# A nanobody at the surface of Vibrionaceae RecA

The surface this nanobody covers is a patch of loops and strands, rich in small side chains and dotted with acidic ones. It belongs to recombinase RecA from Vibrionaceae, possibly to a single domain of it. All structures and binding changes described here are computational predictions, unconfirmed by measurement.

Target sequence: MAKNFVEMGHSIEFTATVDTAAGSPVAVGDMVAVAHTDVVAGDIGVGHTVGVYELGKASAVEILRGASVYLKDGAISDDNTGVYAGKAWLEAPAGQSFVWVGINFGSK

Starting nanobody: QVQLVESGGGLVQAGGSLRLSCAASGFTFSINTMHWYRQAPGKEREWVAAIEGRSGRTHYADSVKGRFTISRDNAKNTVYLQMNSLKPEDTAVYYCNVEINRNGLGADHYWGQGTQVTVSS

A model of the two together, with the target as the first chain:
């Protein structure tokens, strides 16, 4: 047994900077977590670090299945200046308001 | 409160040009994607073009690519639609729209009153 084991890493605590609804993607440094519950600004919440989530997409952007996606300005898109969120689980065509994201899946 | 006010519509002959403007207030203009939609009589509202806030990247419906150009002026909180090579099928009420994101759970869309564009053959 590894004596340096801490936890499974399937969730992470974060301090909410704004009121945060359950299911919202939240930047935690250079990664994205998905809020487990509603969290009031200033409080500590718990975010999921793995899983496939339906998240809001910048509606005009086309995202192909398996593409790297990023969180910026409250939406998922292909803008790589945002926080890496993971991979698109299915294609999300232009005009679609959501995308399925395997969060933290793979690499940039 | 979000306000969008379109202007610049009118009557133009086929092959002509018009420039639409949309003055925006009540939100952080520079970071939000702005859209143009249009609705012809008896038809559903149709997406036309979008311009992203920070990146300024533009997107167009196939029916207008090469003829229409969307742009924005963040200093004036204004988005534009330059419409060239107009066709009678471009006749519609044109609406300005802002996509305001709800922290990754989707977006709210806010609409202007619309401006009429009529293209005569």
């Amino acid at each position: 047994m590894a004596k340096n084991f801490v936890e499974m890493g399937h969730s992470i605590e974060f301090t909410a900077t704004v009121d945060t609804a359950a299911g919202s993607p939240v930047a935690v440094g250079d990664m994205v977590a998905v809020a487990h519950t509603d969290v009031v600004a200033g409080d500590i919440g718990v975010g999921h670090t793995v899983g496939v989530y339906e998240l809001g997409k910048a509606s005009a952007v086309e995202i192909l299945r398996g593409a790297s996606v990023y969180l910026k300005d409250g939406a998922i898109s292909d803008d790589n200046t945002g926080v890496y969120a993971g991979k698109a689980w299915l294609e999300a065509p232009a005009g679609q308001s959501f995308v399925w994201v395997g969060i933290n899946f793979g690499s940039k | 409160q979000v306000q969008l006010v379109e202007s610049g519509g009118g009557l133009v002959q086929a092959g002509g040009s018009l420039r639409l403007s949309c003055a925006a207030s009540g939100f952080t203009f520079s970071i939000n994607t702005m859209h143009w939609y249009r609705q012809a009589p008896g038809k559903e509202r149709e997406w036309v073009a979008a311009i992203e806030g920070r990146s300024g990247r533009t997107h167009y419906a196939d029916s207008v690519k090469g003829r229409f150009t969307i742009s924005r002026d963040n200093a004036k909180n204004t988005v534009y639609l330059q419409m060239n090579s107009l066709k009678p099928e471009d006749t519609a009420v044109y609406y300005c729209n802002v996509e305001i994101n709800r922290n990754g759970l989707g977006a709210d869309h806010y609409w202007g009153q619309g401006t009429q564009v009529t293209v005569s053959s």

Numbering runs sequentially along each chain, with no antibody scheme. Edits are always in the binder, and each trial modifies the template, meaning the best design so far.

## CDR2, CDR3 and their neighbours

Trial 1. For predicted binding, is H59->Y + G104->N an upgrade or a downgrade?

Result: Neither; a sideways move, so the template stays. Binder Y59 rests against target A60, as histidine did. In CDR3, G104 made backbone hydrogen bonds to target G56 and G74. As the pose shifts, N104 instead nestles against target V18, T20 and V26 and hydrogen-bonds to T20, A21 and S24. However, binder R54 and R57 lose their salt bridges to target D73 and D78, which may cancel the gain.

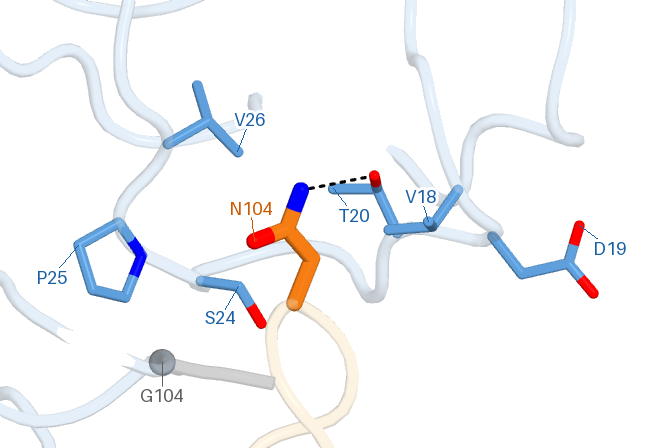
Overlay of G104->N near target V18, T20, S24 and V26, with the old side chain gray, the new one orange and target residues blue. Here and below, any dashes link polar atoms that lie close in one sampled model; the text counts only contacts that most of the models share.

Trial 2. Suppose E99->L + G104->N is introduced. What happens to predicted binding?

Result: It drops sharply, and no reliable pose emerges. Binder E99, in CDR3, hydrogen-bonds to the side chain and backbone of target S59, which leucine's side chain cannot do. Since G104->N was tolerated in trial 1, suspicion falls on E99->L.

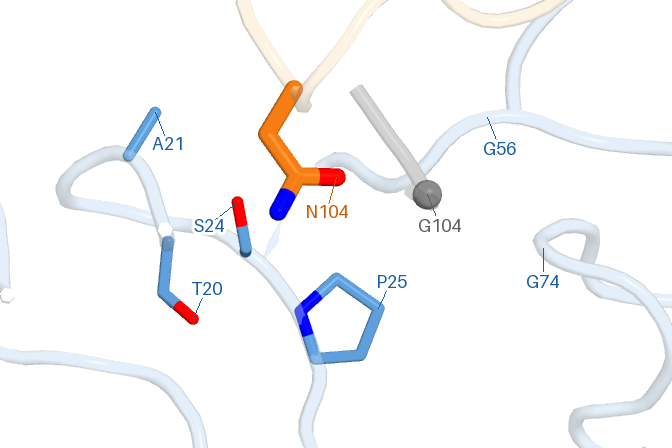
Overlay of G104->N near target T20, S24, G56 and G74.

Trial 3. A design must be at least as good as the template. Does A50->S + R57->K clear that bar?

Result: No, it is predicted to fall far short, with no dependable placement. In CDR2, A50 grazes target A60 and R57 pairs with target D78. Lysine keeps the charge but lacks arginine's broad hydrogen-bonding head, while serine adds polarity beside a methyl group. Either could be responsible.

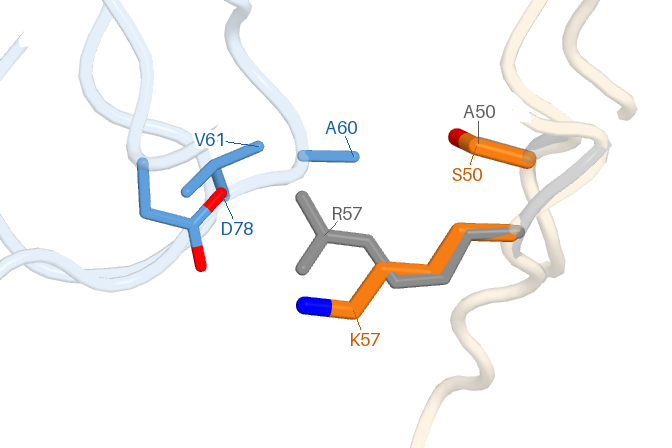
Overlay of A50->S + R57->K near target A60, V61 and D78.

Trial 4. Is A50->P + E99->I a predicted upgrade or downgrade?

Result: A large downgrade, with the pose left uncertain. Isoleucine cannot reproduce binder E99's hydrogen bonds to target S59. Proline also removes a backbone hydrogen-bond donor and may distort the binder near target A60.

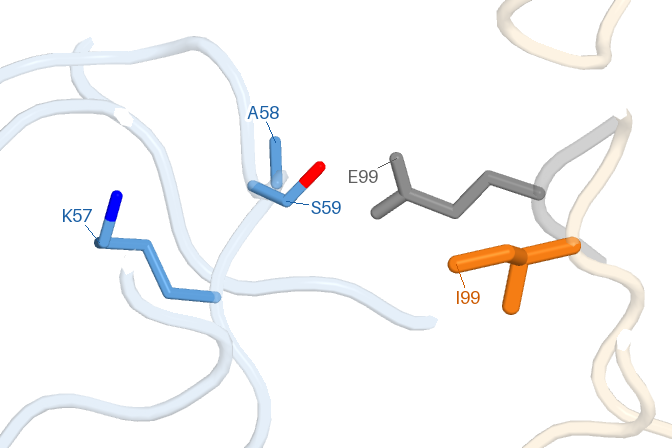
Overlay of E99->I near target K57, A58 and S59.

Trial 5. With I31->A + L105->M, what happens to predicted binding?

Result: It decreases greatly, and no trustworthy complex forms. In the template, CDR1's I31 only brushes target D73, and CDR3's L105 lies against target G23 and S24. These modest contacts do not explain so large a loss.

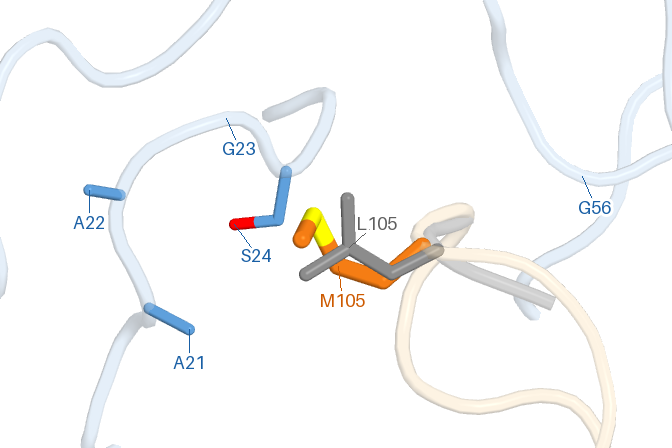
Close-up of L105->M near target A21, G23 and S24.

## The middle of CDR3

Trial 6. Does N103->I + G104->N at least match the template?

Result: Yes, it is predicted to surpass it by far and becomes the new template. The pose shifts. Binder N103 skimmed target D19, S24, P25 and G74, whereas I103 leans on target D73. Binder N104 repeats its trial 1 contacts, its compact amide apparently suiting the partly polar niche at target V18, T20 and V26.

Binder H35 gains contact with target S59 and A60, and framework W47 with target A94. Binder E99 and N101 each give up a hydrogen bond and R54 loses some packing, but both salt bridges survive. That may explain the contrast with trial 1, though neither edit is tested alone.

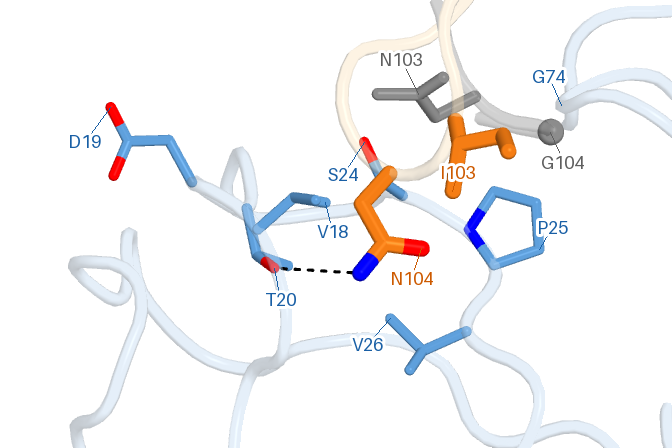
Overlay of N103->I + G104->N near target V18, T20, V26 and G74.

Trial 7. For predicted binding, is N104->K + G106->R an upgrade or a downgrade?

Result: A steep downgrade, without a credible pose. Lysine is probably too long and charged for N104's niche beside target V18 and V26. Arginine adds further bulk where binder G106 just reached target S24.

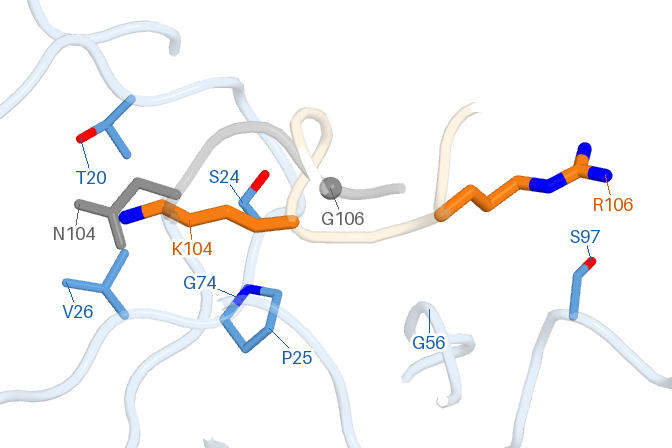
Overlay of N104->K + G106->R near target T20, S24 and V26.

Trial 8. What does N104->G + L105->A do to predicted binding?

Result: Binding decreases sharply. Binder G104 keeps the backbone hydrogen bonds to target A21 and S24, but loses the packing and the hydrogen bond to target T20. Binder L105 rested on target T20, while alanine merely grazes target S24. Backbone bonds alone seem insufficient here.

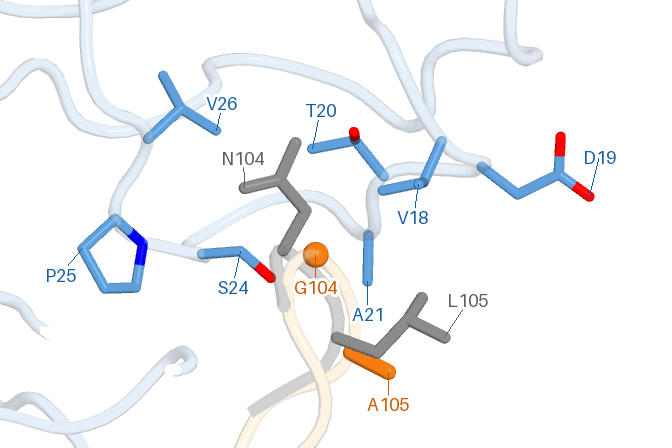
Close-up of N104->G + L105->A near target V18, T20, S24 and V26.

Trial 9. Does N101->S + N104->D clear the bar set by the template?

Result: No, it falls far below in the prediction and has no reliable pose. Serine offers less surface than binder N101 to lay against target A75. Aspartate keeps N104's shape but loses the amide donor and brings negative charge near target D19, plausibly a poor exchange.

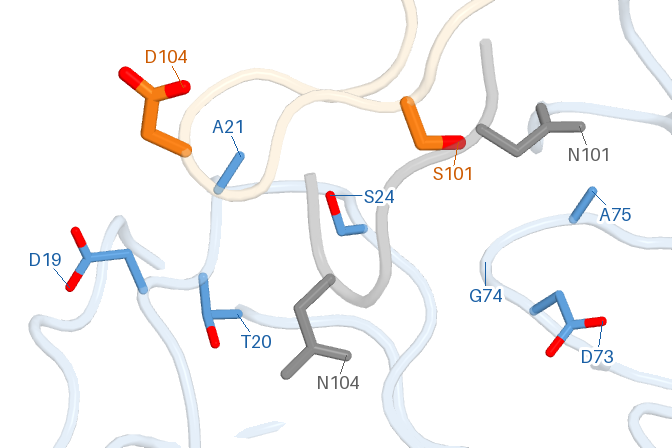
Overlay of N101->S + N104->D near target D19, T20 and A75.

Trial 10. Is H35->Y + N104->L a predicted upgrade or downgrade?

Result: A major downgrade, with no settled placement. Leucine is near asparagine in size, but its side chain cannot hydrogen-bond to target T20. In CDR1, tyrosine may also crowd target S59 and A60, where the smaller H35 fits.

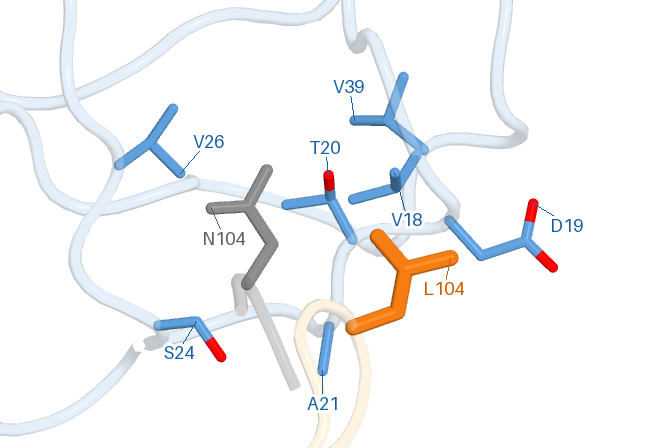
Overlay of N104->L near target V18, T20 and V26.

## Contacts around target S59, A60 and T20

Trial 11. If E99->L + N101->F is introduced, what happens to predicted binding?

Result: It falls steeply, and the binder cannot be placed with confidence. Leucine removes binder E99's remaining hydrogen bond, to the backbone of target S59. Phenylalanine may be too bulky for binder N101's spot against target A75.

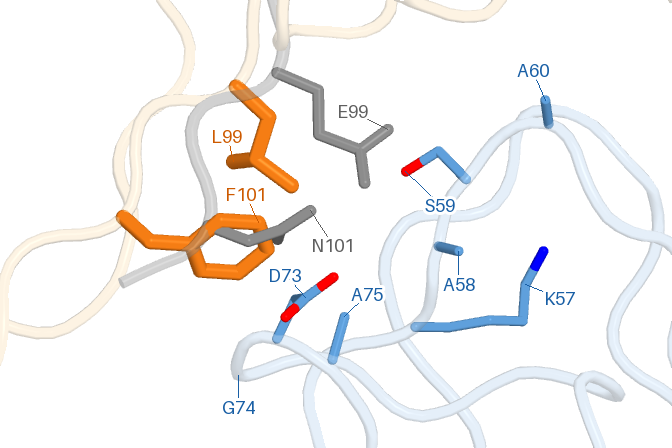
Overlay of E99->L + N101->F near target S59, G74 and A75.

Trial 12. Is T33->D + L105->M at least as good as the template?

Result: Yes, it is predicted to be better, and both edits carry forward. In CDR1, T33 had no steady contact, whereas D33 sits against target A60. Flexible M105 spreads across target D19, T20 and A21, where leucine covered only T20.

Binder E52 also gains target V61, binder H59 reaches target A94, and binder E99 regains its bond to the side chain of target S59. L105->M was part of trial 5's loss, so its effect may depend on the pose or the accompanying edit.

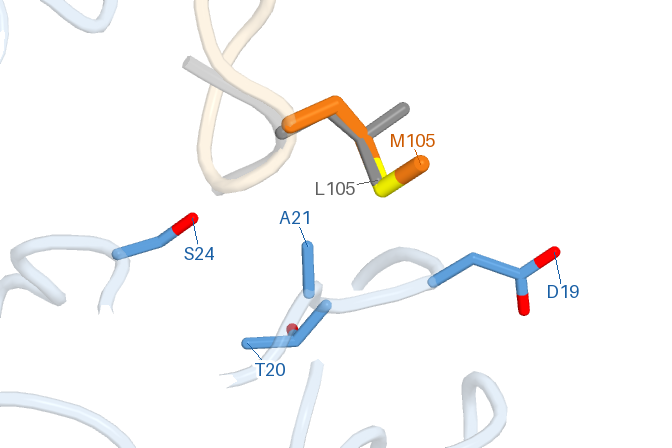
Close-up of L105->M near target D19, T20 and A21.

Trial 13. For predicted binding, is R54->E + M105->K an upgrade or a downgrade?

Result: A downgrade. The charge reversal in CDR2 breaks the salt bridge to target D73, and E54 only skims target K72. Binder K105 touches target D19 but gives up T20 and A21. Binder H59 moves from target A94 to V61, while binder E52 and E99 lose packing. The missing bridge and reduced coverage may both contribute.

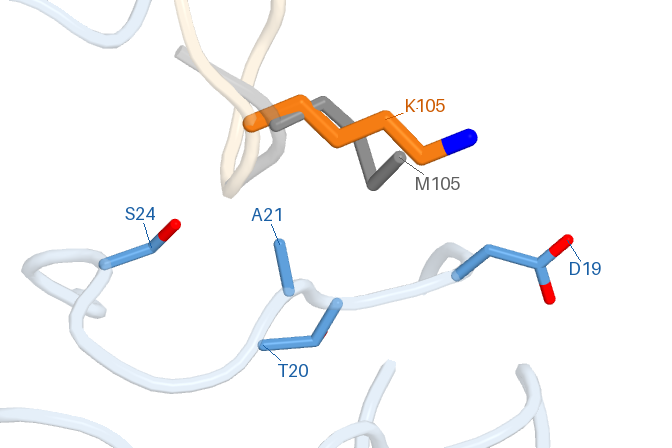
Close-up of M105->K near target D19, T20 and A21.

Trial 14. What happens to predicted binding with H59->Y + E99->L?

Result: It decreases greatly, and the pose shifts. Binder H59 lay against target A60 and A94 and hydrogen-bonded to A60's backbone; Y59 contacts target A94 and G95 instead. Binder L99 leaves target S59 for G56. Binder H35 picks up a hydrogen bond to target S59, apparently too little compensation, and binder E52 loses target V61.

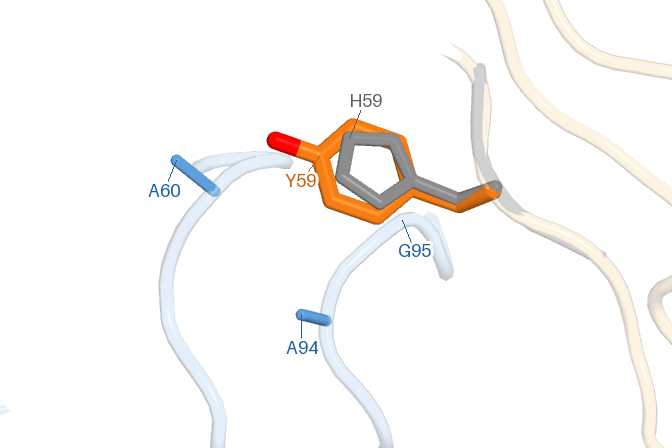
Overlay of H59->Y near target A60, A94 and G95.

## CDR3 beside target V18 to V26

Trial 15. Does R54->F + N104->Q measure up to the template?

Result: No, it is predicted to fall well short, with no convincing pose. Phenylalanine cannot form binder R54's salt bridge to target D73. Glutamine retains N104's amide, but its extra carbon may carry that group past target T20.

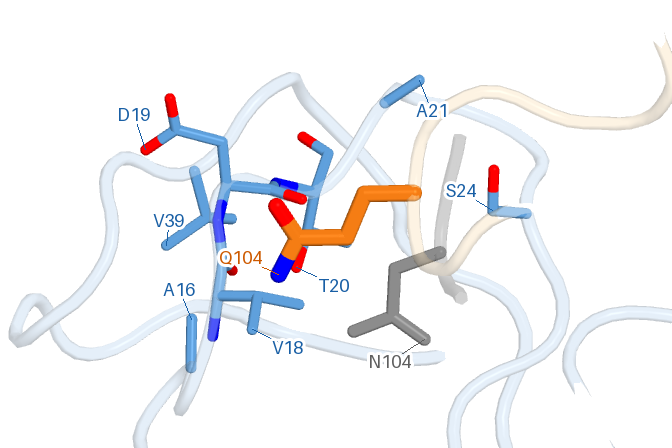
Overlay of N104->Q near target V18, T20 and A21.

Trial 16. Is N104->H + M105->Y a predicted upgrade or downgrade?

Result: A large downgrade, and the placement is unresolved. Rigid rings replace the small amide beside target V18 and V26 and the pliable chain over target D19 to A21. Crowding is plausible at either position.

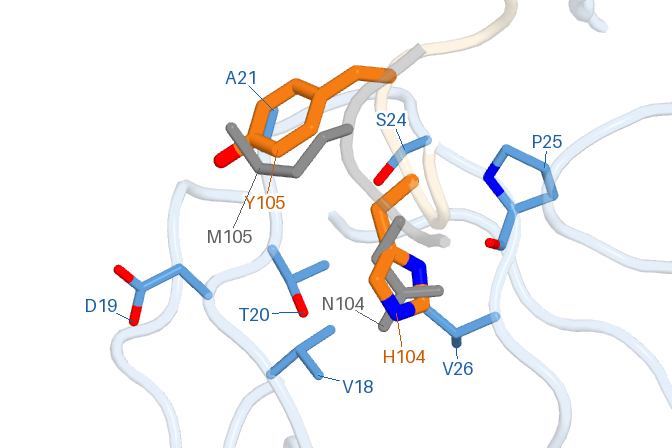
Close-up of N104->H + M105->Y near target V18, D19, T20 and V26.

Trial 17. How does predicted binding respond to N101->H + N104->G?

Result: It decreases. Binder H101 preserves the contact with target A75. As in trial 8, G104 keeps only its backbone bonds to target A21 and S24, and here binder E52 also loses target V61. The missing asparagine side chain is the likelier cause.

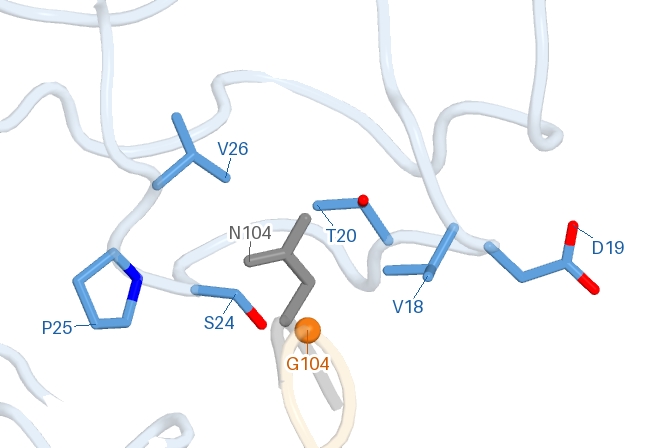
Close-up of N104->G near target V18, T20 and V26.

Trial 18. Does R102->Y + M105->L clear the bar?

Result: Yes, it roughly matches the template in predicted binding but does not replace it. Either side chain at binder position 102 merely brushes target G74. Binder L105 keeps target D19 and T20 while losing A21. Methionine thus seems dispensable, hinting that T33->D contributed in trial 12.

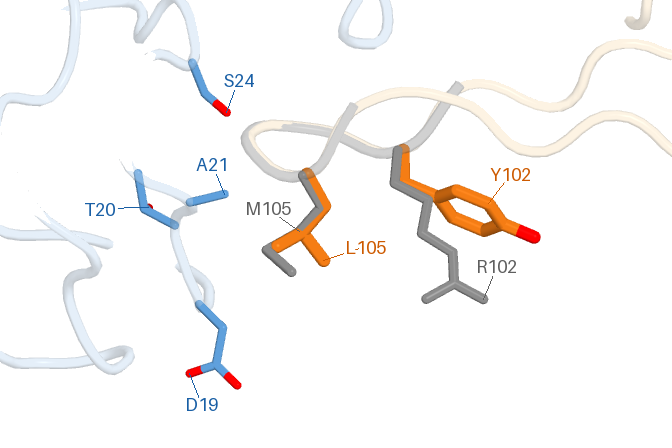
Close-up of R102->Y + M105->L near target D19, T20 and A21.

## The whole interface

The best design comes from trial 12 and carries T33->D + N103->I + G104->N + L105->M. Its predicted binding is far better than the starting nanobody's, and its modelled interface is moderately confident.

Final nanobody: QVQLVESGGGLVQAGGSLRLSCAASGFTFSINDMHWYRQAPGKEREWVAAIEGRSGRTHYADSVKGRFTISRDNAKNTVYLQMNSLKPEDTAVYYCNVEINRINMGADHYWGQGTQVTVSS

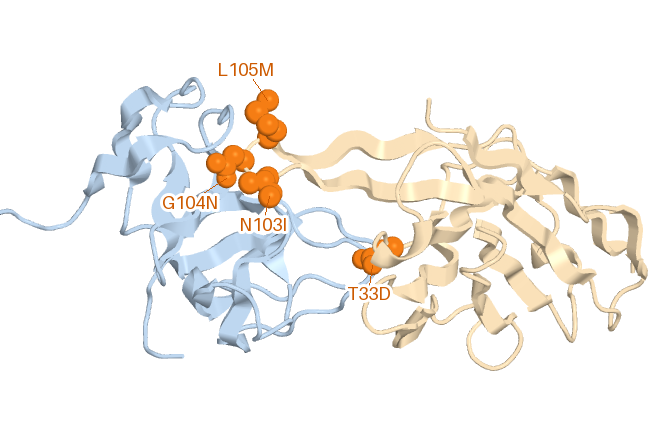
The final complex, with the target pale blue, the binder pale orange and side chains that differ from the start as orange spheres.

Because edits come in pairs, preferences at single positions are inferences. In CDR3, the predictions favor asparagine at binder position 104, filling the niche at target V18, T20 and V26, together with I103 against target D73. They favor methionine or leucine at binder position 105 to cover target D19 and T20, and a modest side chain such as N101 against target A75. Binder position 102 appears more permissive.

Around target S59 and A60, they favor hydrogen bonding from binder E99 and H59 and close contact from binder D33, H35 and A50. Binder W47 and E52 extend the footprint to target A94, G95 and V61. The acidic target residues D73 and D78 are well served by binder arginines R54 and R57.

The predictions argue against hydrophobic replacements for binder E99, giving up either salt bridge, and replacing binder N104 with glycine or a larger, charged or purely hydrophobic side chain.